# Minibinder design against a gammaproteobacterial NYN domain-containing protein

Target sequence: MNEPMIVLIDGENLILRFQEMLAEGRKIKPDVIYVKDRYLWCPNIFGAIYNLLRVSYYTTVVGDADAIEQLSNEIAKLRYTCKADVNLKLKGSLNPHIYKKEHHRHKNKSVDINITIDALRHTYNKSVRRVYLMSGGGDYIPLIQEIMRHGVSVKVGAFSSGCNNELKYIADDFRYLDDKYFELNDKASSS

Starting binder: MKLTPKELDEMIDEGKKKINEINIKADKEGDDDYDDEEIKKLMKGVLKALRMLAKLNEEEKKKLN

Backbone model:
């Protein structure tokens, strides 16, 4: 069964929650690509995905058109791999979606809204059978319900920090991202 | 007279652009209470265009089968 899937990554939610967990003392796995306040990626985040159409990364940048272009180019160089079969790996690059932001700390709804529009575009056109949303934000709950109402399955991946509890029960599948980005929470330090 | 799939895609993309411009303006003015009604109106138009595009694409698939 080769069911088409897309991945929609809320880069603002992920980097915010990742940085909270860093501040709590978690240790980053060596394969994680992290630039403070800019982007976060784990190239080996995916296991077996038999028909992965696209991995789209949504975030903001403070600046002008040159800043948008520069961040787009950086994110477009980020790679993923997944297992399509026992002996087959697929590779690809992230598809950047970068929106202008006037102030670093101001709330900006462009990421949430554009993820919503893009997810519904695929859902209504029946171009995918699965959506993988990477965010712990509760504002996506109505979107998840609408996607599922149209017969498209929804997987959610989120960091445990700040994750809305309803996401774990609303979506068809839910996974914490913690173990993909952070070493096991092992407090072997001495005082 | 009849909107093409390409024209509907352009309408969806233009709606996204207008929404993003409103979000940028709200950021610049520091307005946490900016008018969600204009965003809701634009979203309604985008969703309508999405449904029209889906119907046209479904009709095209039937012609190929």
């Amino acid at each position: 069964m080769n069911e088409p899937m897309i991945v929609l990554i809320d880069g603002e939610n992920l980097i915010l929650r990742f940085q909270e967990m860093l501040a709590e003392g978690r240790k980053i796995k060596p394969d994680v690509i992290y630039v403070k306040d800019r982007y976060l990626w784990c190239p080996n985040i995916f296991g077996a995905i038999y028909n992965l159409l696209r991995v789209s990364y949504y975030t903001t940048v403070v600046g002008d058109a040159d800043a948008i272009e520069q961040l787009s180019n950086e994110i477009a160089k980020l790679r993923y791999t997944c297992k399509a079969d026992v002996n087959l790996k697929l590779k690809g690059s992230l598809n950047p979606h970068i929106y202008k932001k006037e102030h670093h700390r101001h709330k900006n709804k462009s990421v949430d809204i554009n993820i919503t529009i893009d997810a519904l575009r695929h859902t209504y056109n029946k171009s995918v059978r699965r959506v993988y949303l990477m965010s712990g934000g509760g504002d996506y709950i109505p979107l998840i319900q609408e996607i599922m109402r149209h017969g498209v399955s929804v997987k959610v991946g989120a960091f445990s920090s700040g994750c809305n509890n309803e996401l774990k029960y609303i979506a068809d599948d839910f996974r914490y991202l913690d173990d993909k980005y952070f070493e096991l929470n092992d407090k072997a330090s001495s005082s | 007279m009849k909107l093409t799939p390409k024209e509907l895609d352009e309408m969806i993309d233009e709606g996204k652009k207008k929404i993003n411009e409103i979000n940028i303006k709200a950021d610049k003015e520091g307005d946490d209470d900016y008018d969600d009604e204009e965003i809701k109106k634009l979203m309604k138009g985008v969703l309508k265009a999405l449904r029209m595009l889906a119907k046209l694409n479904e009709e095209e698939k039937k012609k190929l089968n």

All structures and binding effects described here were predicted by computation, not measured.

## Helix 2 and the target helix

The first design, L47E+A54P, changed binder Leu47, which grazed the target's Leu120 and Tyr124, and binder Ala54, which lay against target Tyr124 and Asn125 and hydrogen-bonded to the latter through its backbone. It was predicted to bind more weakly than the starting binder, which remained the working design. The complex could not be modelled reliably. Either a charge beside a nonpolar surface or a helix-straining proline could have been responsible.

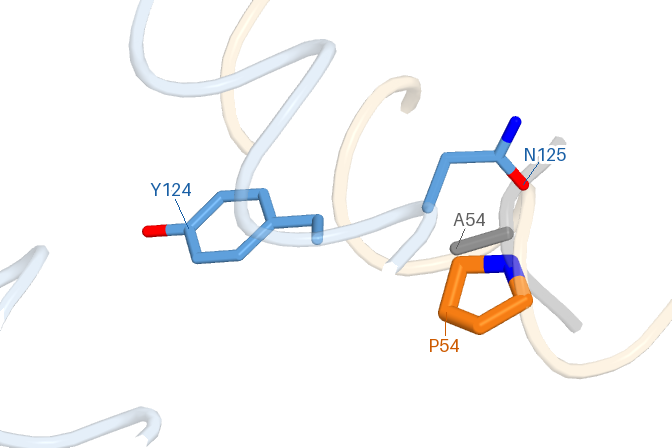
A54P near target Tyr124 and Asn125, with the old side chain gray, the new one orange and target residues blue. The close-ups each come from a single predicted structure, whose polar contacts are dashed; a bond that most other predictions lack is treated as absent in the text.

I39L replaced a binder isoleucine that only brushed the target's Ile113. The swap was predicted to be tolerated, with no real gain, and was not kept. Leu39 sat more fully against Ile113, but the extra nonpolar contact apparently mattered little.

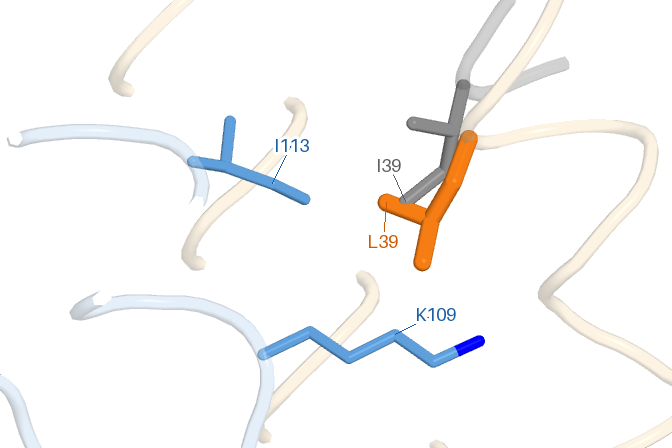
I39L beside target Lys109 and Ile113.

## Helix 1 and the target loop

N20H+N23D altered neighboring turns of helix 1. Binder Asn20 had touched target Tyr99 and hydrogen-bonded to Ser110 and Asn114, while binder Asn23 had met target Lys109 and bonded to Ser110. The pair was predicted to strengthen binding greatly and became the working design. His20 kept the Tyr99 and Ser110 contacts and reached the backbone of target Lys100. Asp23 bonded to target His106, Asn108 and Ser110, and to the backbone of Lys109 and Ser110, while binder Asp27 gained bonds to target His103. A carboxylate suits the exposed backbone NH groups at the start of a helix, which may explain the gain, though neither swap was tried alone.

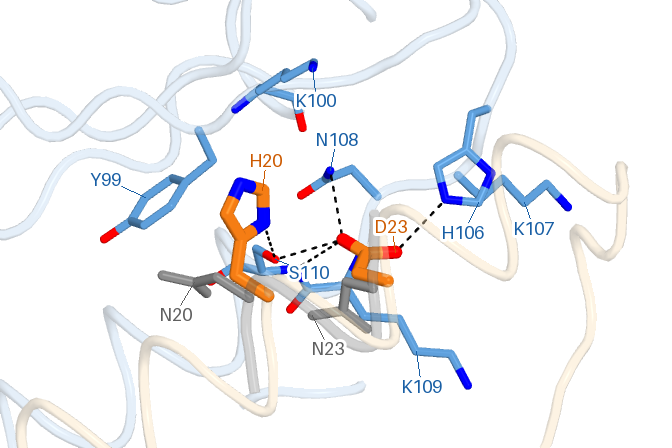
N20H and N23D among target Tyr99, Lys100 and His106 through Ser110.

D23E+Y34E lengthened that aspartate and replaced binder Tyr34, which rested on the target's Lys109. This design was expected to be a much weaker binder and was dropped. Glu23 held only Lys109, Glu34 made no lasting contact, and binder Asp27 traded its bonds to target His103 for one to His106. The cost could have come from the rearranged bonds, the missing aromatic ring or both.

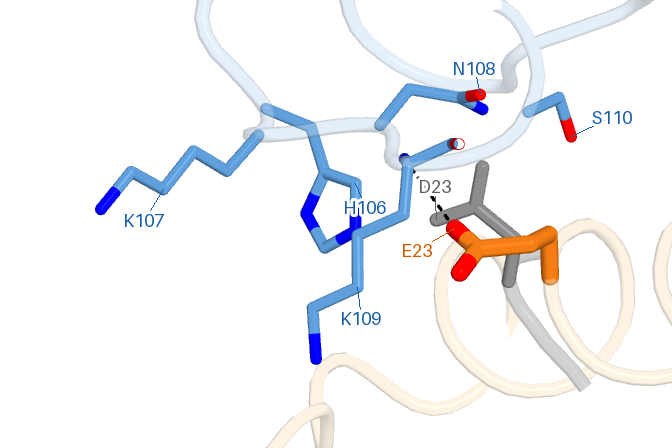
D23E beside target His106 through Ser110.

## The Asn125 and loop ends of the interface

In A54G+K61R, binder Ala54 had lain against target Tyr124 and Asn125, whereas Lys61 had no stable partner. The combination was computed to be favorable and was carried forward. Gly54 made only faint contact, but Arg61 hydrogen-bonded to the backbone of target Asn125. Arginine's reach plausibly helped, perhaps with glycine allowing a closer approach.

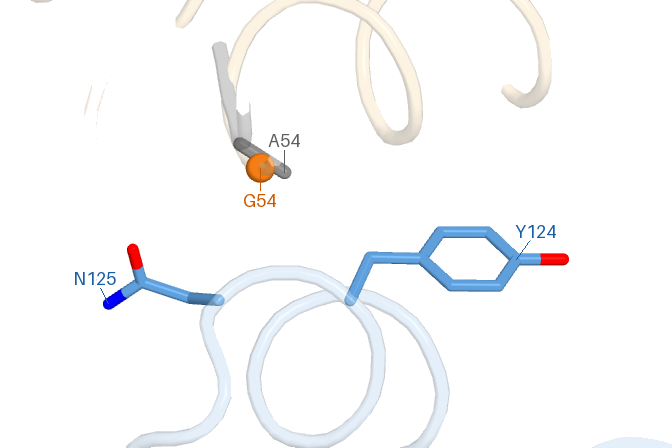
A54G facing target Tyr124 and Asn125.

D27R+M43A changed binder Asp27, which touched target Lys101 and His106 and bonded to Glu102 and His103, and binder Met43, which covered target Ile117. The swaps were predicted to be severely damaging and were discarded. No trustworthy complex emerged, so any explanation is tentative: arginine cannot accept hydrogen bonds as aspartate does, and alanine offers little nonpolar surface.

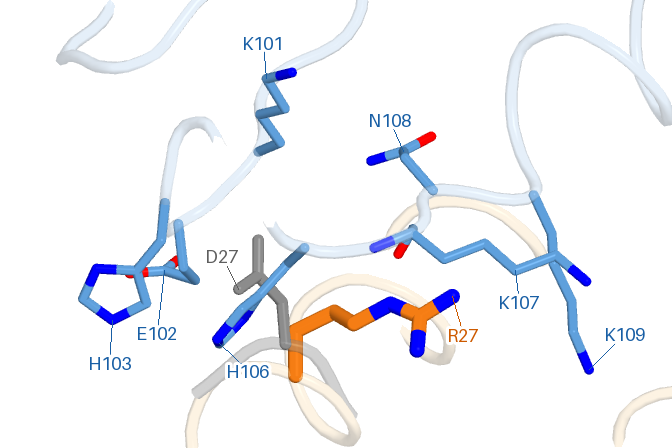
D27R with target Lys101 through His103 and His106 through Lys109.

E58F+R61Q replaced binder Glu58, in slight contact with target Lys126, and Arg61, with its bond to the target's Asn125 backbone. Predicted to weaken binding, it left the working design unchanged. Neither new side chain engaged the target, and a distant bond from binder Asp32 to target His106 disappeared. Glutamine may have been too short to stand in for arginine.

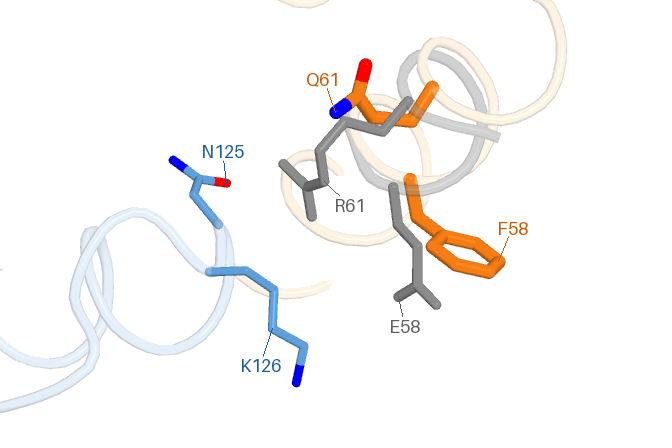
E58F and R61Q near target Asn125 and Lys126.

G54P acted alone on the binder glycine that skimmed target Tyr124 and Asn125. It was computed to be unfavorable and was set aside. Pro54 leaned on Tyr124, but binder Arg61 lost its bond to Asn125. Proline probably distorted the helix, a fault that may also have affected L47E+A54P.

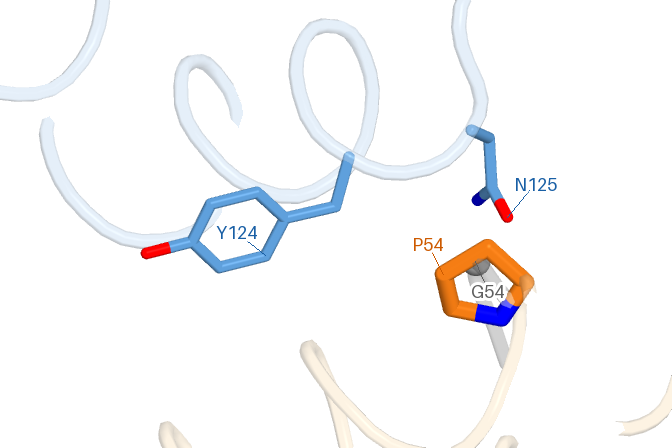
G54P next to target Tyr124 and Asn125.

## Helix 1 along the target's polar face

K16R+D23E paired another lengthening of Asp23, bonded to the target's His106–Ser110 stretch, with a swap at binder Lys16, which touched target Asn114 and Ile117 and formed a salt bridge with Asp118. Binding was predicted to be essentially unchanged, so the working design stayed. Arg16 kept the bridge and bonded to Asn114, although binder Ile12 and Asp13 lost target Arg121. Glu23 again held only Lys109. Either Arg16 compensated, or glutamate cost little and Y34E accounted for much of the earlier loss.

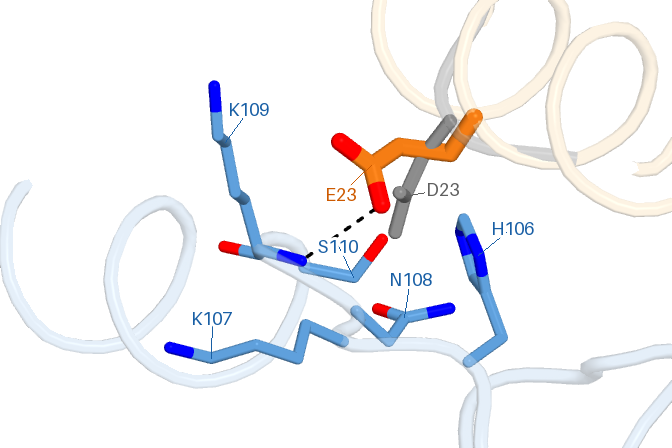
D23E alongside target His106 through Ser110.

D23E+D27P altered both binder aspartates that gripped the target between Lys101 and Ser110. The design was predicted to bind far more weakly and was not retained. Glu23 contacted just Lys109, and Pro27 had no lasting partner. Because Glu23 had been tolerated alongside Arg16, suspicion fell mainly on proline, which removed the carboxylate and backbone NH at position 27.

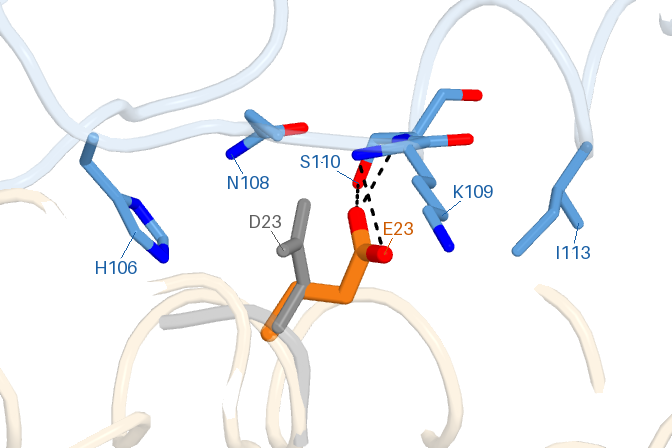
D23E with target His106, Asn108, Lys109, Ser110 and Ile113.

I24Y enlarged a binder side chain that scarcely reached target Lys100 and Glu102. This swap was predicted to be advantageous and joined the working design. Tyr24 lay along target Lys100, Lys101 and Glu102 and hydrogen-bonded to Glu102. The ring likely suited the nonpolar stems of these charged residues, with the hydroxyl supplying a polar partner.

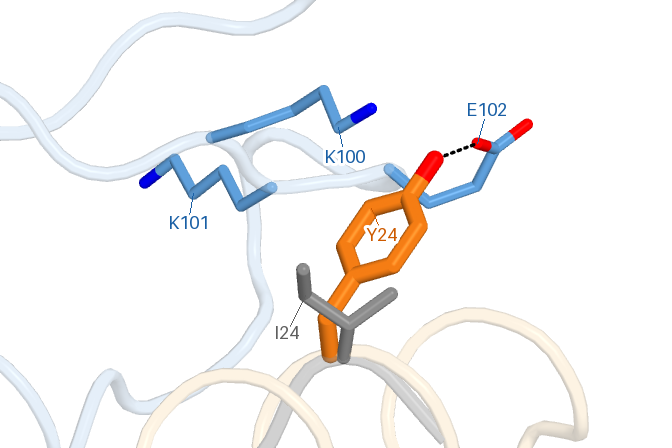
I24Y against target Lys100, Lys101 and Glu102.

## The Tyr124 patch and the Lys100–Glu102 edge

R51P+N57I exchanged binder Arg51, which lay against target Tyr124, and Asn57, which hydrogen-bonded to target Asn125. It was computed to be strongly unfavorable and was dropped. Both new residues still touched those partners, but the hydrogen bond was gone, and binder Leu50 exchanged target Ile117 for Leu120. That shift suggested that proline had disturbed helix 2.

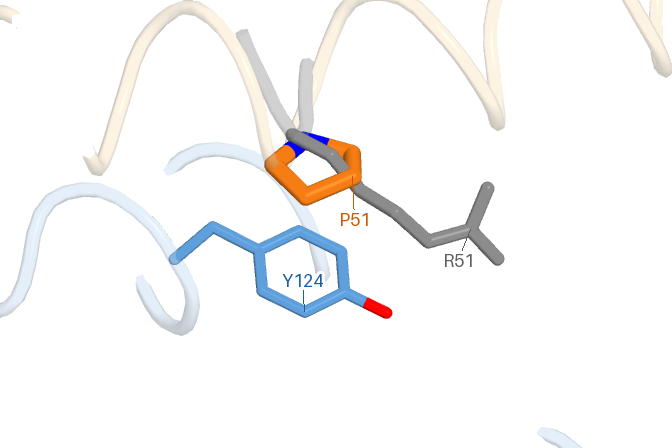
R51P beside target Tyr124.

Y24I+D36E removed the binder tyrosine from target Lys100–Glu102 and lengthened Asp36, the salt-bridge partner of target Lys109. The result was expected to be a weaker binder, and the working design was kept. Ile24 made only marginal contact, and Glu36 did not preserve the bridge. Undoing I24Y could by itself have explained the loss, leaving the bridge's value uncertain.

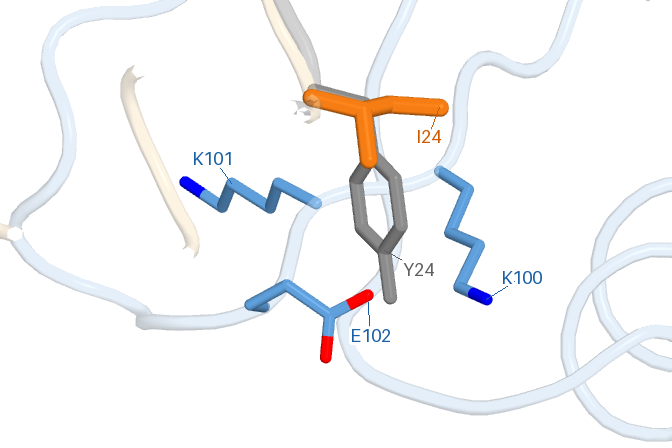
Y24I facing target Lys100, Lys101 and Glu102.

D32S changed a binder loop residue that by then had no persistent target contact. It was computed to be about neutral and was not adopted. Ser32 also stayed clear of the target, so this charge seemed dispensable.

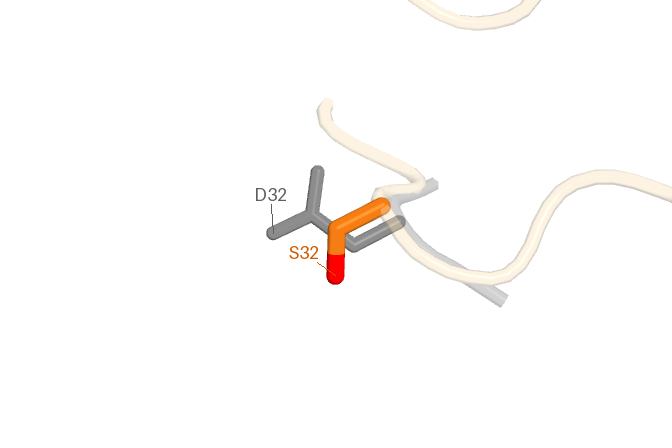
D32S, with no target residue near enough to draw.

Y24I+R51P took Tyr24 from the target's Lys100–Glu102 edge and Arg51 from target Tyr124. Together they were predicted to weaken binding sharply, and neither was kept. The binder shifted position, leaving both new residues without partners and breaking the links from Asp36 to target Lys109 and from Arg61 to target Asn125. Loosening both ends of the interface probably allowed the movement.

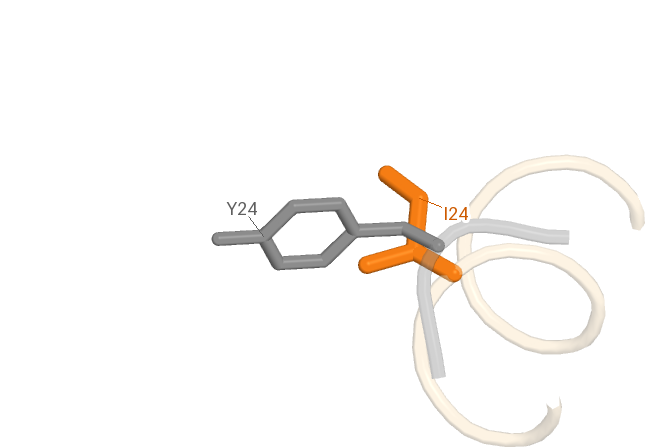
Y24I, with the earlier binder superimposed on the new pose and no target residue near enough to draw.

Y24G stripped away the binder side chain that covered target Lys100 through Glu102. This design was predicted to bind much more weakly and was discarded. Gly24 merely grazed Glu102, while binder Asp23 lost its bond to target His106 and Asp27 its backbone bond to target His103. Besides removing contact surface, glycine may have loosened the helix carrying those aspartates.

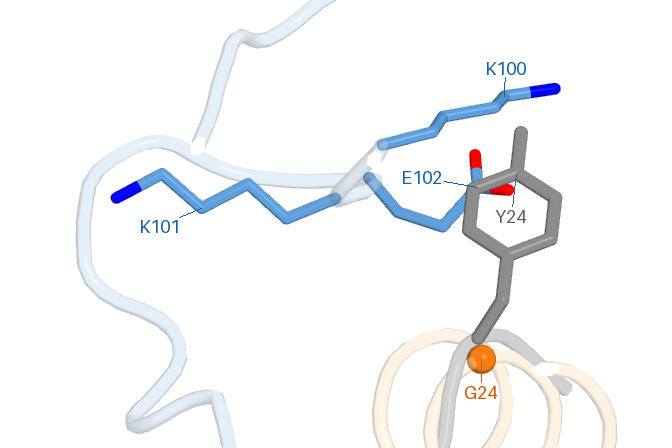
Y24G opposite target Lys100, Lys101 and Glu102.

## Around Arg121 and Asn125

I12Y+R51V changed binder Ile12, which rested against target Arg121, and Arg51, the neighbor of target Tyr124. The pair was predicted to be highly damaging and was left out. No dependable binding arrangement was found. Tyrosine might have crowded the site, or valine might have been too short and too poor a helix former.

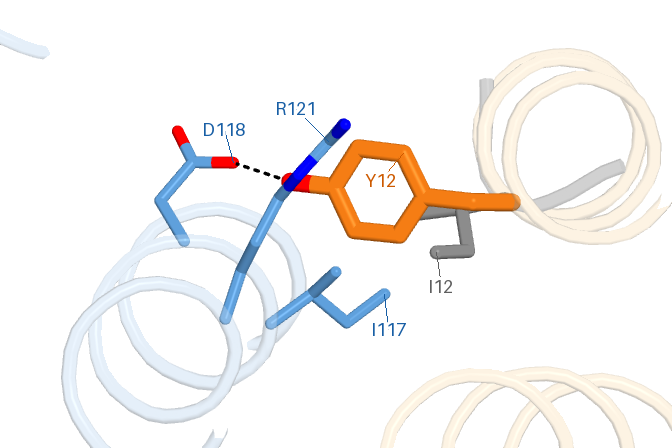
I12Y near target Ile117, Asp118 and Arg121.

P5R+N57I replaced binder Pro5, which had no regular target contact, and Asn57, hydrogen-bonded to target Asn125. It was computed to be unfavorable and was not carried forward. Arg5 found no partner, and Ile57 touched Asn125 without bonding. The lost hydrogen bond was the likelier cause, although the swaps were not separated.

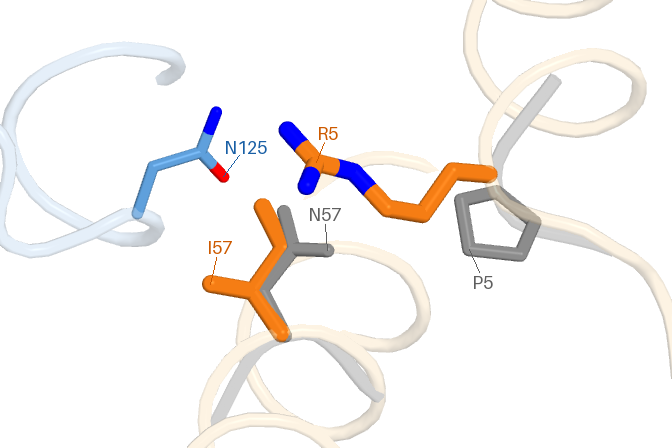
P5R and N57I, with target Asn125.

## The whole interface

The best design carried N20H+N23D+I24Y+A54G+K61R. It was predicted to bind far more tightly than the starting binder, with a confidently modelled interface.

Final binder: MKLTPKELDEMIDEGKKKIHEIDYKADKEGDDDYDDEEIKKLMKGVLKALRMLGKLNEEERKKLN

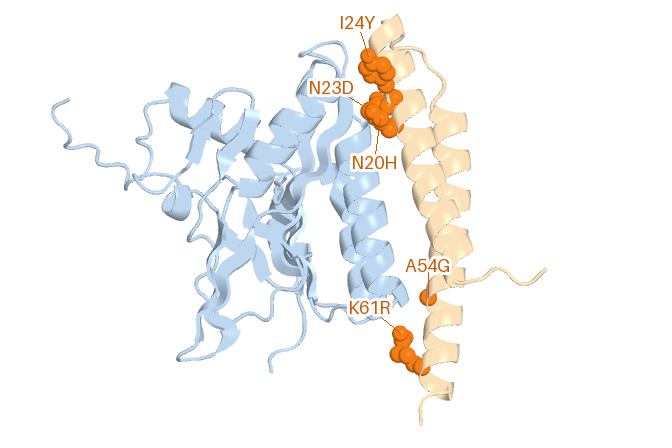
The final complex, with the target pale blue, the binder pale orange and side chains that differ from the start as orange spheres.

The predictions favored a binder that gripped the target's Tyr99–Ser110 region with polar and aromatic side chains. His20 and Asp23 together gave the largest gain, and Asp27 bonded to the target loop beside them. At binder position 24, tyrosine was preferred to isoleucine and strongly preferred to glycine.

Along the target helix, the favored design set nonpolar Ile19, Met43, Val46 and Leu50 against target Ile113, Ile117 and Tyr124. Charged partners flanked them, though none was tested alone: binder Asp9 and Asp13 for target Arg121, Lys16 for Asp118, and Asp36 for Lys109. At the far end, the predictions favored long Arg51 against target Tyr124, a small residue at 54, and hydrogen-bonding Asn57 and Arg61 for target Asn125. Binder positions 32 and 39 accepted modest swaps.

The predictions argued against proline at binder positions 27, 51 and 54, and against shrinking Tyr24. Every design that replaced Asp27, Arg51 or Asn57 was also disfavored, although each carried a second swap.